Interviewer: A lysine on one of the target's loops sits ringed by polar side chains from our nanobody. The target is a putative nucleic acid binding protein from Rhodospirillales.

Target sequence: MRLVIDCNIFISAALTPAGTCRLALAEAVKNHEILLSEEILEEYREVANRKKFVAIRDRIHVLIEEVALRATFASAVSSGEIPGISDEDDAVYVIVAVNEGADAIVTGNTRHFTAPSYGSALVVSAREFLDMVGG

Starting nanobody: QVQLVESGGGLVQSGDSLRLSCTASGRSISTFFLGWYRQAPGKRRELVADIFFDGSTYYADSVKGRFTISRDNTKDTVYLQMNSLKPEDTAVYYCNADNYRKGLEYWGKGTQVTVSS

Here is the predicted structure of the unmutated complex.
Amino acid sequence: MRLVIDCNIFISAALTPAGTCRLALAEAVKNHEILLSEEILEEYREVANRKKFVAIRDRIHVLIEEVALRATFASAVSSGEIPGISDEDDAVYVIVAVNEGADAIVTGNTRHFTAPSYGSALVVSAREFLDMVGG
Amino acid sequence: QVQLVESGGGLVQSGDSLRLSCTASGRSISTFFLGWYRQAPGKRRELVADIFFDGSTYYADSVKGRFTISRDNTKDTVYLQMNSLKPEDTAVYYCNADNYRKGLEYWGKGTQVTVSS
Repeated sequence: MRLVIDCNIFISAALTPAGTCRLALAEAVKNHEILLSEEILEEYREVANRKKFVAIRDRIHVLIEEVALRATFASAVSSGEIPGISDEDDAVYVIVAVNEGADAIVTGNTRHFTAPSYGSALVVSAREFLDMVGG
Repeated sequence: QVQLVESGGGLVQSGDSLRLSCTASGRSISTFFLGWYRQAPGKRRELVADIFFDGSTYYADSVKGRFTISRDNTKDTVYLQMNSLKPEDTAVYYCNADNYRKGLEYWGKGTQVTVSS
């Protein structure tokens, strides 16, 4: 599958190393194509460096850099053309997913995305992603 | 804006249990990173427990196995169940809500927990 991964997946994976989000990242890296952009990667790194996450910061960074090493980098067309406030943070994921024809956006918070899909991309939880590919 | 109001603090004896609650108003905190911190007199504020919106948790070593953090997003409420309390747990306990993407952080006024021997 071609995947866009929300930053909260990395936080949850670092908090729970044997949890569903960590398993989803491992599956994605091993068997799927992870779509990134510079804007998404920058958000991953900024969030990982927040003071709040000092106790798990190294774990988060390890996971981010493992994904970034294997990811396909998309050129975000007109990333500056969608000036949003809180929508801007979500908009970068949707832009990449639509522009690159992603199969899914994997997120710990599917309700934050206002639609169940964007173009070909389904908005799914880590558990839903694993169920789709583990079947 | 988000306002956080703690409740459930008090004076208890060593070995007792308490349950702290923290309710948010103003804005939903359903996507926030929530936590409990504590500060004893003359000490720095320290993390007690965190919970992410998907239920992922982190505990300080000093409370692991004794304290349980939980959340109810439908009530915008975070809880701390504190079992087997010790005098060393005596502190003001603060609720924290953090929008982890934007660095918007909110604190409660705190609730006193006092554990006598």

How should we read the comparisons?

Designer: All structures and binding effects are computed estimates, untested by experiment. Numbering is sequential along each chain, and residues are the binder's unless called the target's. That lysine is target Lys52.

Interviewer: Tyr58 in CDR2 rests on target Ala55 and Ile56, while Asn99 in CDR3 grazes target Arg50. Does Y58K/N99Y make a better predicted binder?

Designer: Yes, and both mutations stay. The pose shifts: Lys58 brushes target Leu15, Tyr99 brushes target Asp87 and His112, and Arg27 gains a salt bridge to target Asp87. The benefit may come from that repositioning.

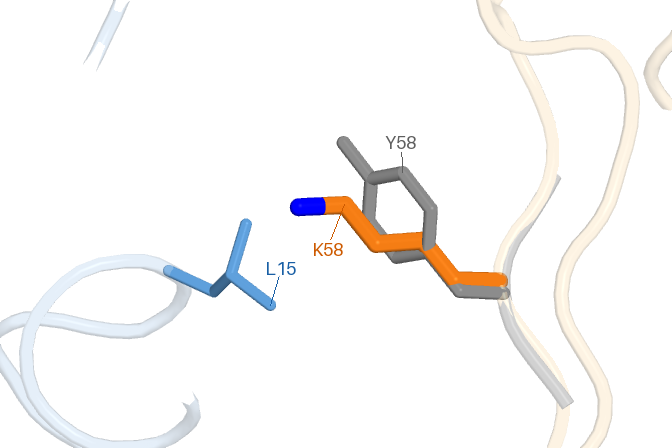
Y58K near target Leu15, with the old side chain gray, the new one orange and target residues blue. Throughout, dashed lines are the polar contacts of just the one model drawn; a bond that most other predictions lack is treated as absent in the text.

Interviewer: Phe33 in CDR1 lies against target Asn8 and Asn109, and Asn96 hydrogen-bonds to target Lys52. Is F33L/N96V bad news?

Designer: Yes, predicted binding suffers badly, and no reliable pose emerges. Valine cannot make that hydrogen bond, though either mutation could be responsible.

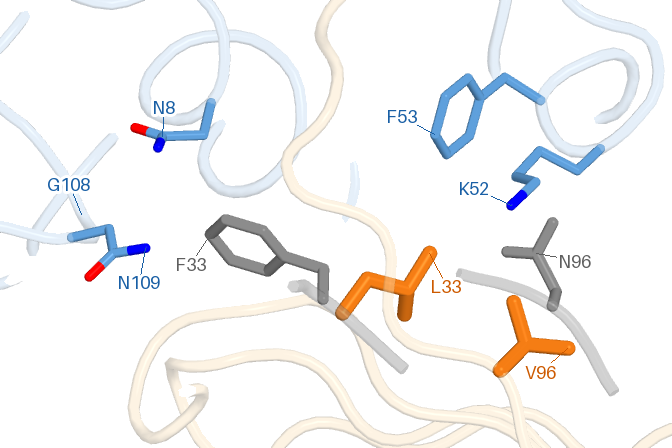
F33L/N96V with target Asn8, Lys52 and Asn109.

Interviewer: Gly103 in CDR3 skims target Glu46 and Arg50. Is G103R predicted to bind more tightly than the best design so far?

Designer: No, more weakly. The pose moves and Arg103 presses against target Arg50, so repulsion between positive charges is a likely cause.

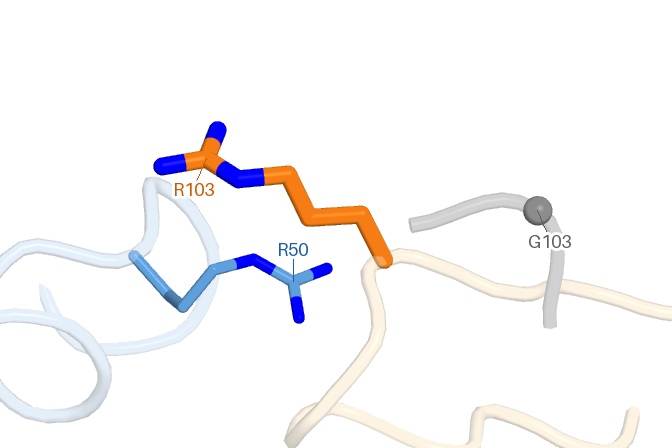
G103R beside target Arg50.

Interviewer: Phe52 in CDR2 now has no stable contact with the target. Is the binder improved by F52L?

Designer: It appears so in the predictions, and we keep it. Leucine makes no lasting contact either, so the contacts don't explain the gain.

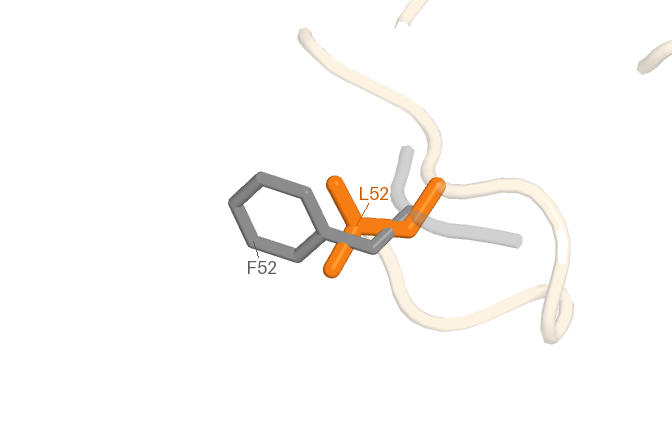
F52L, with no target residue close enough to draw.

Interviewer: Phe33 touches target Asn8, and Tyr100 in CDR3 covers target Asn8, Ile11, Val47 and Phe53. Does F33Y/Y100D do anything?

Designer: Yes, it greatly weakens predicted binding. Tyr33 meets target Lys52 and Phe53, while Asp100 hydrogen-bonds to target Asn8 and His112. A charge may suit that greasy patch poorly, but Tyr33 could share the blame.

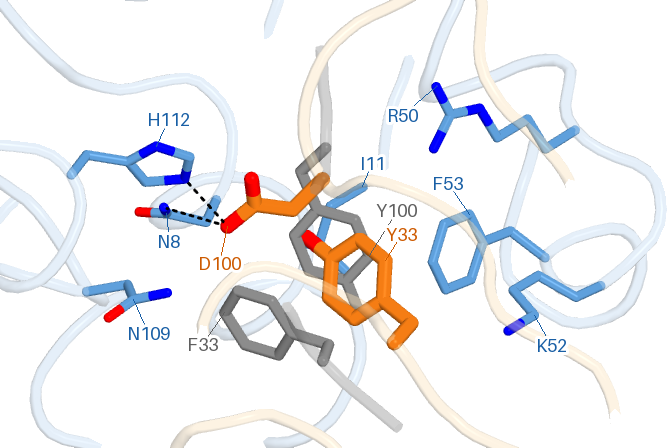
F33Y/Y100D with target Asn8, Ile11, Lys52, Phe53 and His112.

Interviewer: Asp98 in CDR3 forms salt bridges with target Arg50 and Lys52, and Gly103 skims target Glu46 and Arg50. Rate D98E/G103D: helps, hurts, or neutral?

Designer: It hurts the prediction severely, leaving no trustworthy pose. The longer acid may fit poorly, or position 103 may lack room for a side chain.

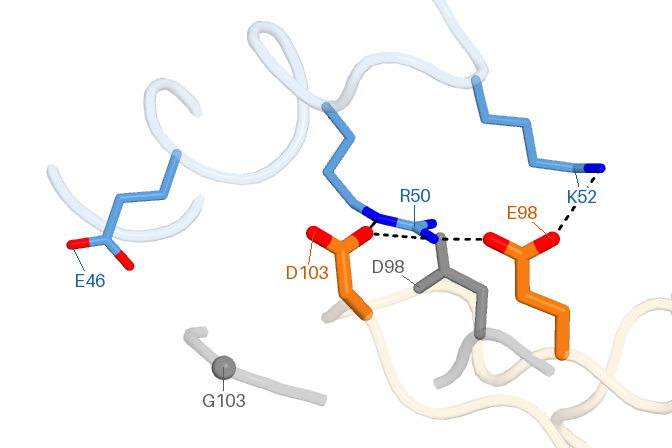
D98E/G103D with target Glu46, Arg50 and Lys52.

Interviewer: Tyr100 still covers target Asn8, Ile11, Val47 and Phe53. Does Y100L make a better predicted binder?

Designer: No, it's about the same, so tyrosine stays for now. Leucine covers the same residues, suggesting the ring and hydroxyl are dispensable.

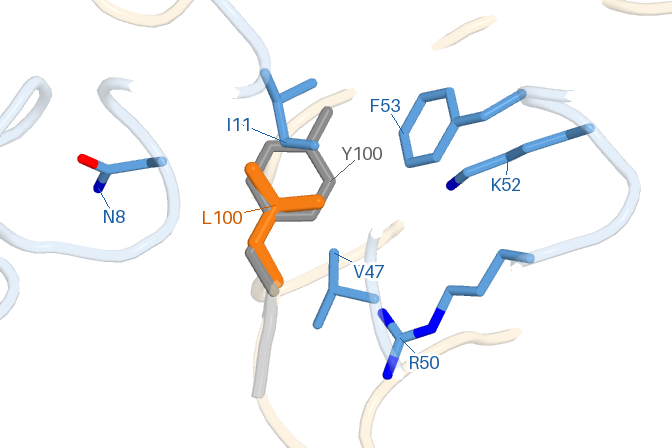
Y100L with target Asn8, Ile11, Val47 and Phe53.

Interviewer: Our Phe53, in CDR2, leans on target Gly108, and Asn96 bonds to target Lys52. Is F53I/N96F bad news?

Designer: Yes, predicted binding drops sharply, with no dependable pose. Losing either the flat ring or the lysine's polar partner might explain it.

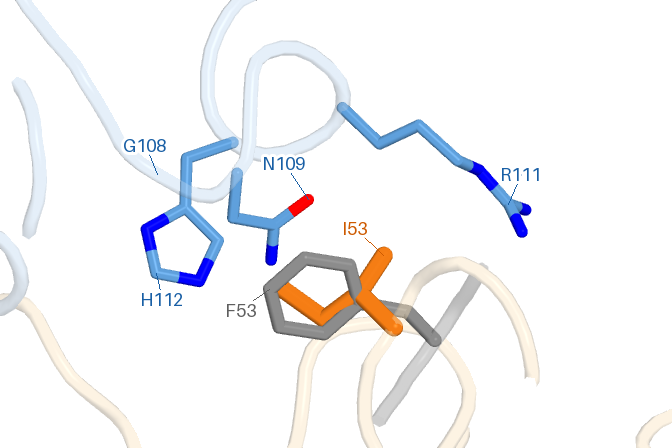
F53I near target Gly108, Asn109 and His112.

Interviewer: Phe33 touches target Asn8, Asp50 in CDR2 has no consistent partner, and Tyr100 covers its greasy patch. Is F33M/D50M/Y100L predicted to bind more tightly?

Designer: Yes, and all three carry forward. Met33 reaches target Phe53, Met50 reaches target Leu15, and Leu100 retains tyrosine's contacts. Since Y100L alone is neutral, the methionines probably help, fitting flexibly against nonpolar surface.

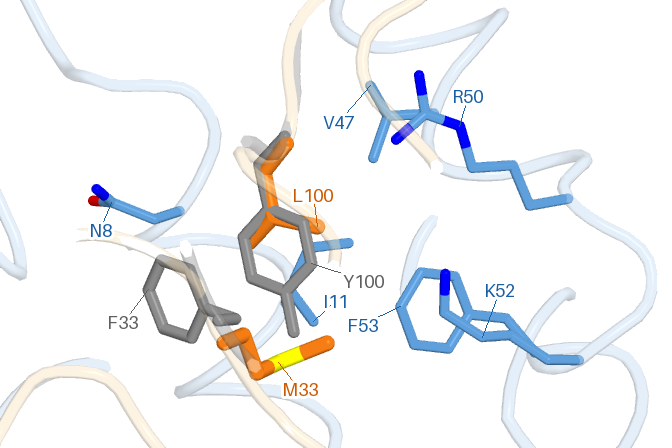
F33M and Y100L with target Asn8, Ile11, Val47 and Phe53.

Interviewer: In CDR3, Leu104 contacts target Asp89, while Glu105 lies against target Arg50 and pairs with target Lys52. Is the binder improved by L104I/E105T?

Designer: It appears not; the prediction is far worse, without a credible pose. Threonine forfeits the salt bridge, a plausible cause, although isoleucine's branching could also matter.

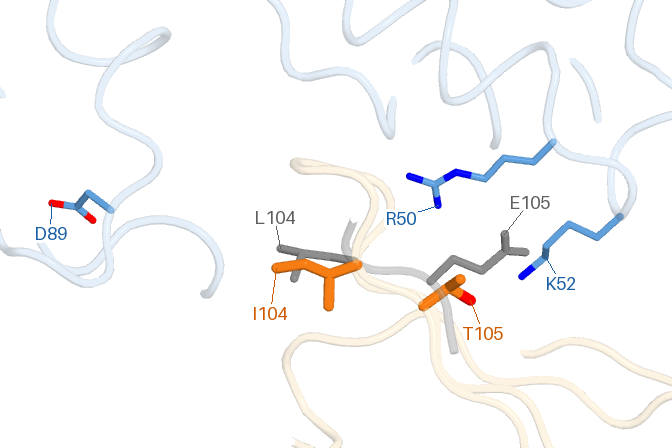
L104I/E105T with target Arg50, Lys52 and Asp89.

Interviewer: Leu52 only grazes target Leu15 and Thr16. Does L52R do anything?

Designer: Yes, it weakens predicted binding drastically, and the pose becomes uncertain. A long, charged side chain probably sits badly beside this largely nonpolar surface.

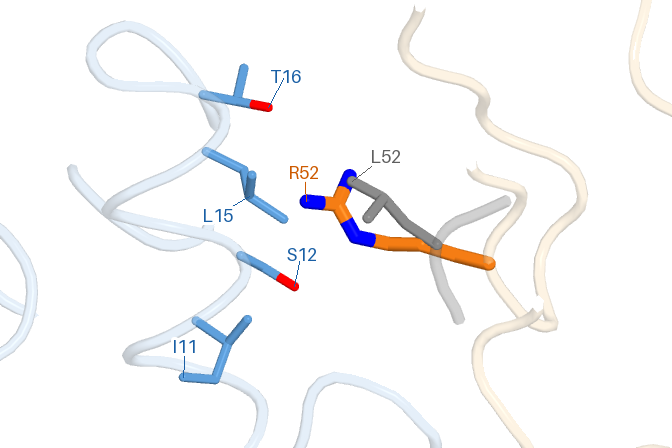
L52R near target Ile11, Leu15 and Thr16.

Interviewer: Arg27 in CDR1 pairs with target Asp87 and Asp89, and Asp98 with target Arg50 and Lys52. How do you rate R27G/D98E?

Designer: It hurts the prediction greatly. Glu98 keeps its salt bridges, but Gly27 holds nothing, and Thr31 loses target Arg111 and His112. A loosened CDR1 may be the cost.

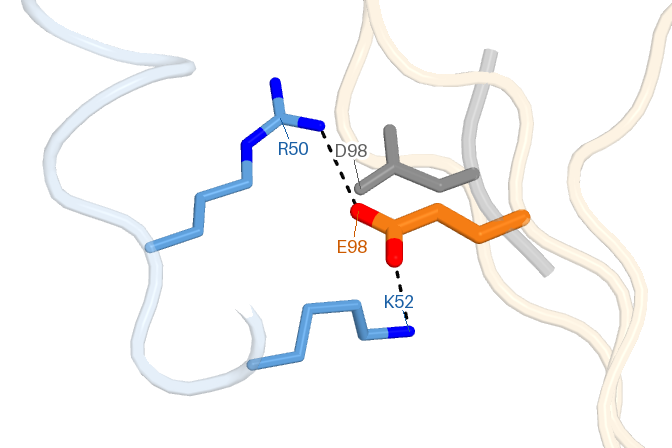
D98E with target Arg50 and Lys52.

Interviewer: Our Phe53 now contacts target Asn8, Asn109 and His112. Arg101 in CDR3 forms salt bridges with target Asp6, Glu43 and Asp90. Does F53S/R101S make a better predicted binder?

Designer: No, a far worse one, with no convincing pose. Serine can neither replace the ring nor balance that acidic pocket, and both losses may count.

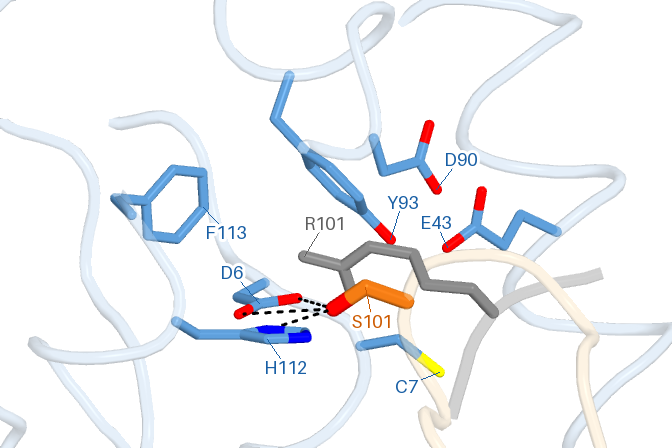
R101S with target Asp6, Glu43, Asp90 and Tyr93.

Interviewer: Our Phe53 has those same contacts, while Asp98 and Glu105 engage target Arg50 and Lys52. Is F53S/D98Y/E105M bad news?

Designer: Yes, predicted binding suffers heavily and no pose is reliable. The target's basic loop loses its acidic partners, a likely penalty that we can't separate from the missing ring.

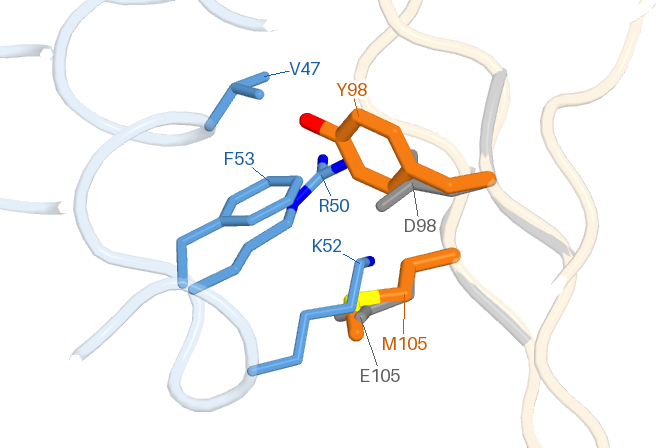
D98Y/E105M near target Arg50 and Lys52.

Interviewer: Leu52 grazes target Leu15 and Thr16, Asn96 bonds to target Lys52, and Leu100 covers the greasy patch. Is L52F/N96I/L100Y predicted to bind more tightly?

Designer: No, much more weakly, and the pose is unresolved. Two mutations restore residues that earlier designs accommodate, which casts suspicion on Ile96 without isolating it.

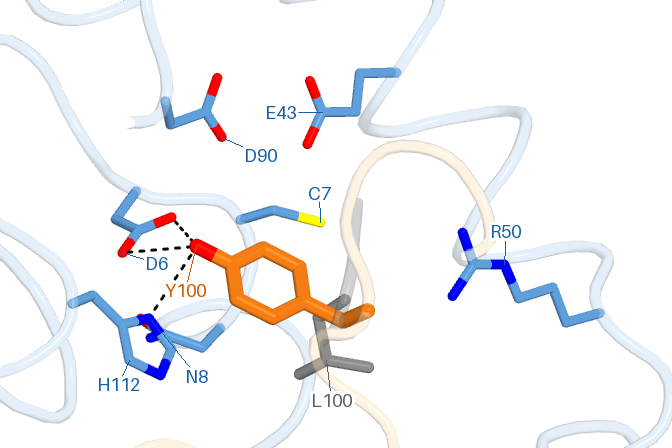
L100Y with target Asn8, Glu43, Arg50 and His112.

Interviewer: Asp98 still pairs with target Arg50 and Lys52. Is the binder improved by D98E alone?

Designer: It appears not; predicted binding worsens greatly. Those salt bridges survive, but the pose shifts and Arg27 loses target Asp87 and Asp89. One extra methylene seems to displace the binder, which could also contribute in the earlier D98E variants.

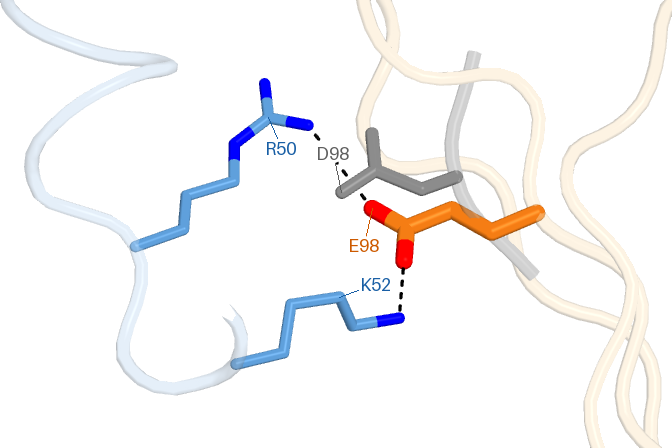
D98E with target Arg50 and Lys52.

Interviewer: Our Phe53 contacts target Asn8, Asn109 and His112, and Leu100 covers target Asn8, Ile11, Val47 and Phe53. Does F53Y/L100G do anything?

Designer: Yes, it strengthens predicted binding, and both stay. Tyr53 adds target Ile11 and Gly108, plus a backbone hydrogen bond to target Asn109. Gly100 makes only glancing contacts, and Met33 also reaches target Ile11. Removing leucine may let its neighbors settle in, but the credit can't be divided.

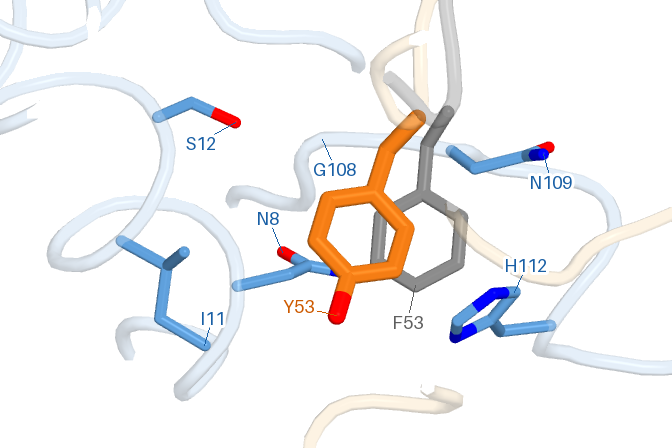
F53Y with target Asn8, Ile11, Gly108, Asn109 and His112.

Interviewer: Tyr53 thus spans target Asn8, Ile11, Gly108, Asn109 and His112. How do you rate Y53K?

Designer: It hurts the prediction badly, and no secure pose remains. Lysine lacks the ring's broad face and brings positive charge near target Arg111, both plausible penalties.

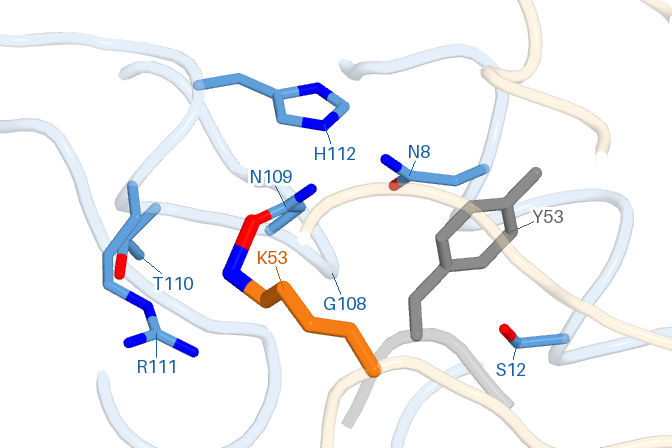
Y53K with target Asn8, Gly108, Asn109, Arg111 and His112.

Interviewer: Which design comes out best overall?

Designer: The one carrying F33M/D50M/F52L/F53Y/Y58K/N99Y/Y100G. It is predicted to bind far better than the start, with a confidently modeled interface.

Final nanobody: QVQLVESGGGLVQSGDSLRLSCTASGRSISTFMLGWYRQAPGKRRELVAMILYDGSTKYADSVKGRFTISRDNTKDTVYLQMNSLKPEDTAVYYCNADYGRKGLEYWGKGTQVTVSS

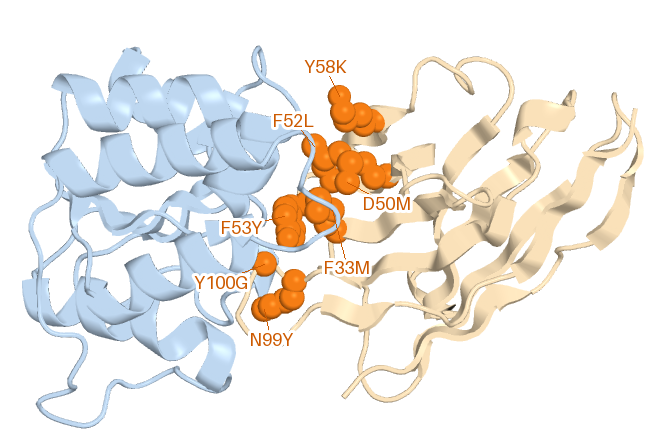
The final complex, with the target pale blue, the binder pale orange and changed side chains as orange spheres.

Interviewer: What does this target want from a binder?

Designer: The predictions favor matched charges: Arg101 in the pocket of target Asp6, Glu43 and Asp90, Arg27 beside target Asp87 and Asp89, and Asp98 and Glu105 facing target Arg50 and Lys52. Polar Asn96 also looks worth keeping. Among these, only position 98 is changed alone, and it prefers the shorter acid.

They also favor an aromatic ring at 53, with Met33, Met50 and Leu52 offering nonpolar side chains to the surface around target Ile11, Leu15 and Phe53. Position 100 accepts tyrosine, leucine or, alongside Tyr53, glycine. They disfavor glutamate at 98, arginine at 52 or 103, and lysine at 53.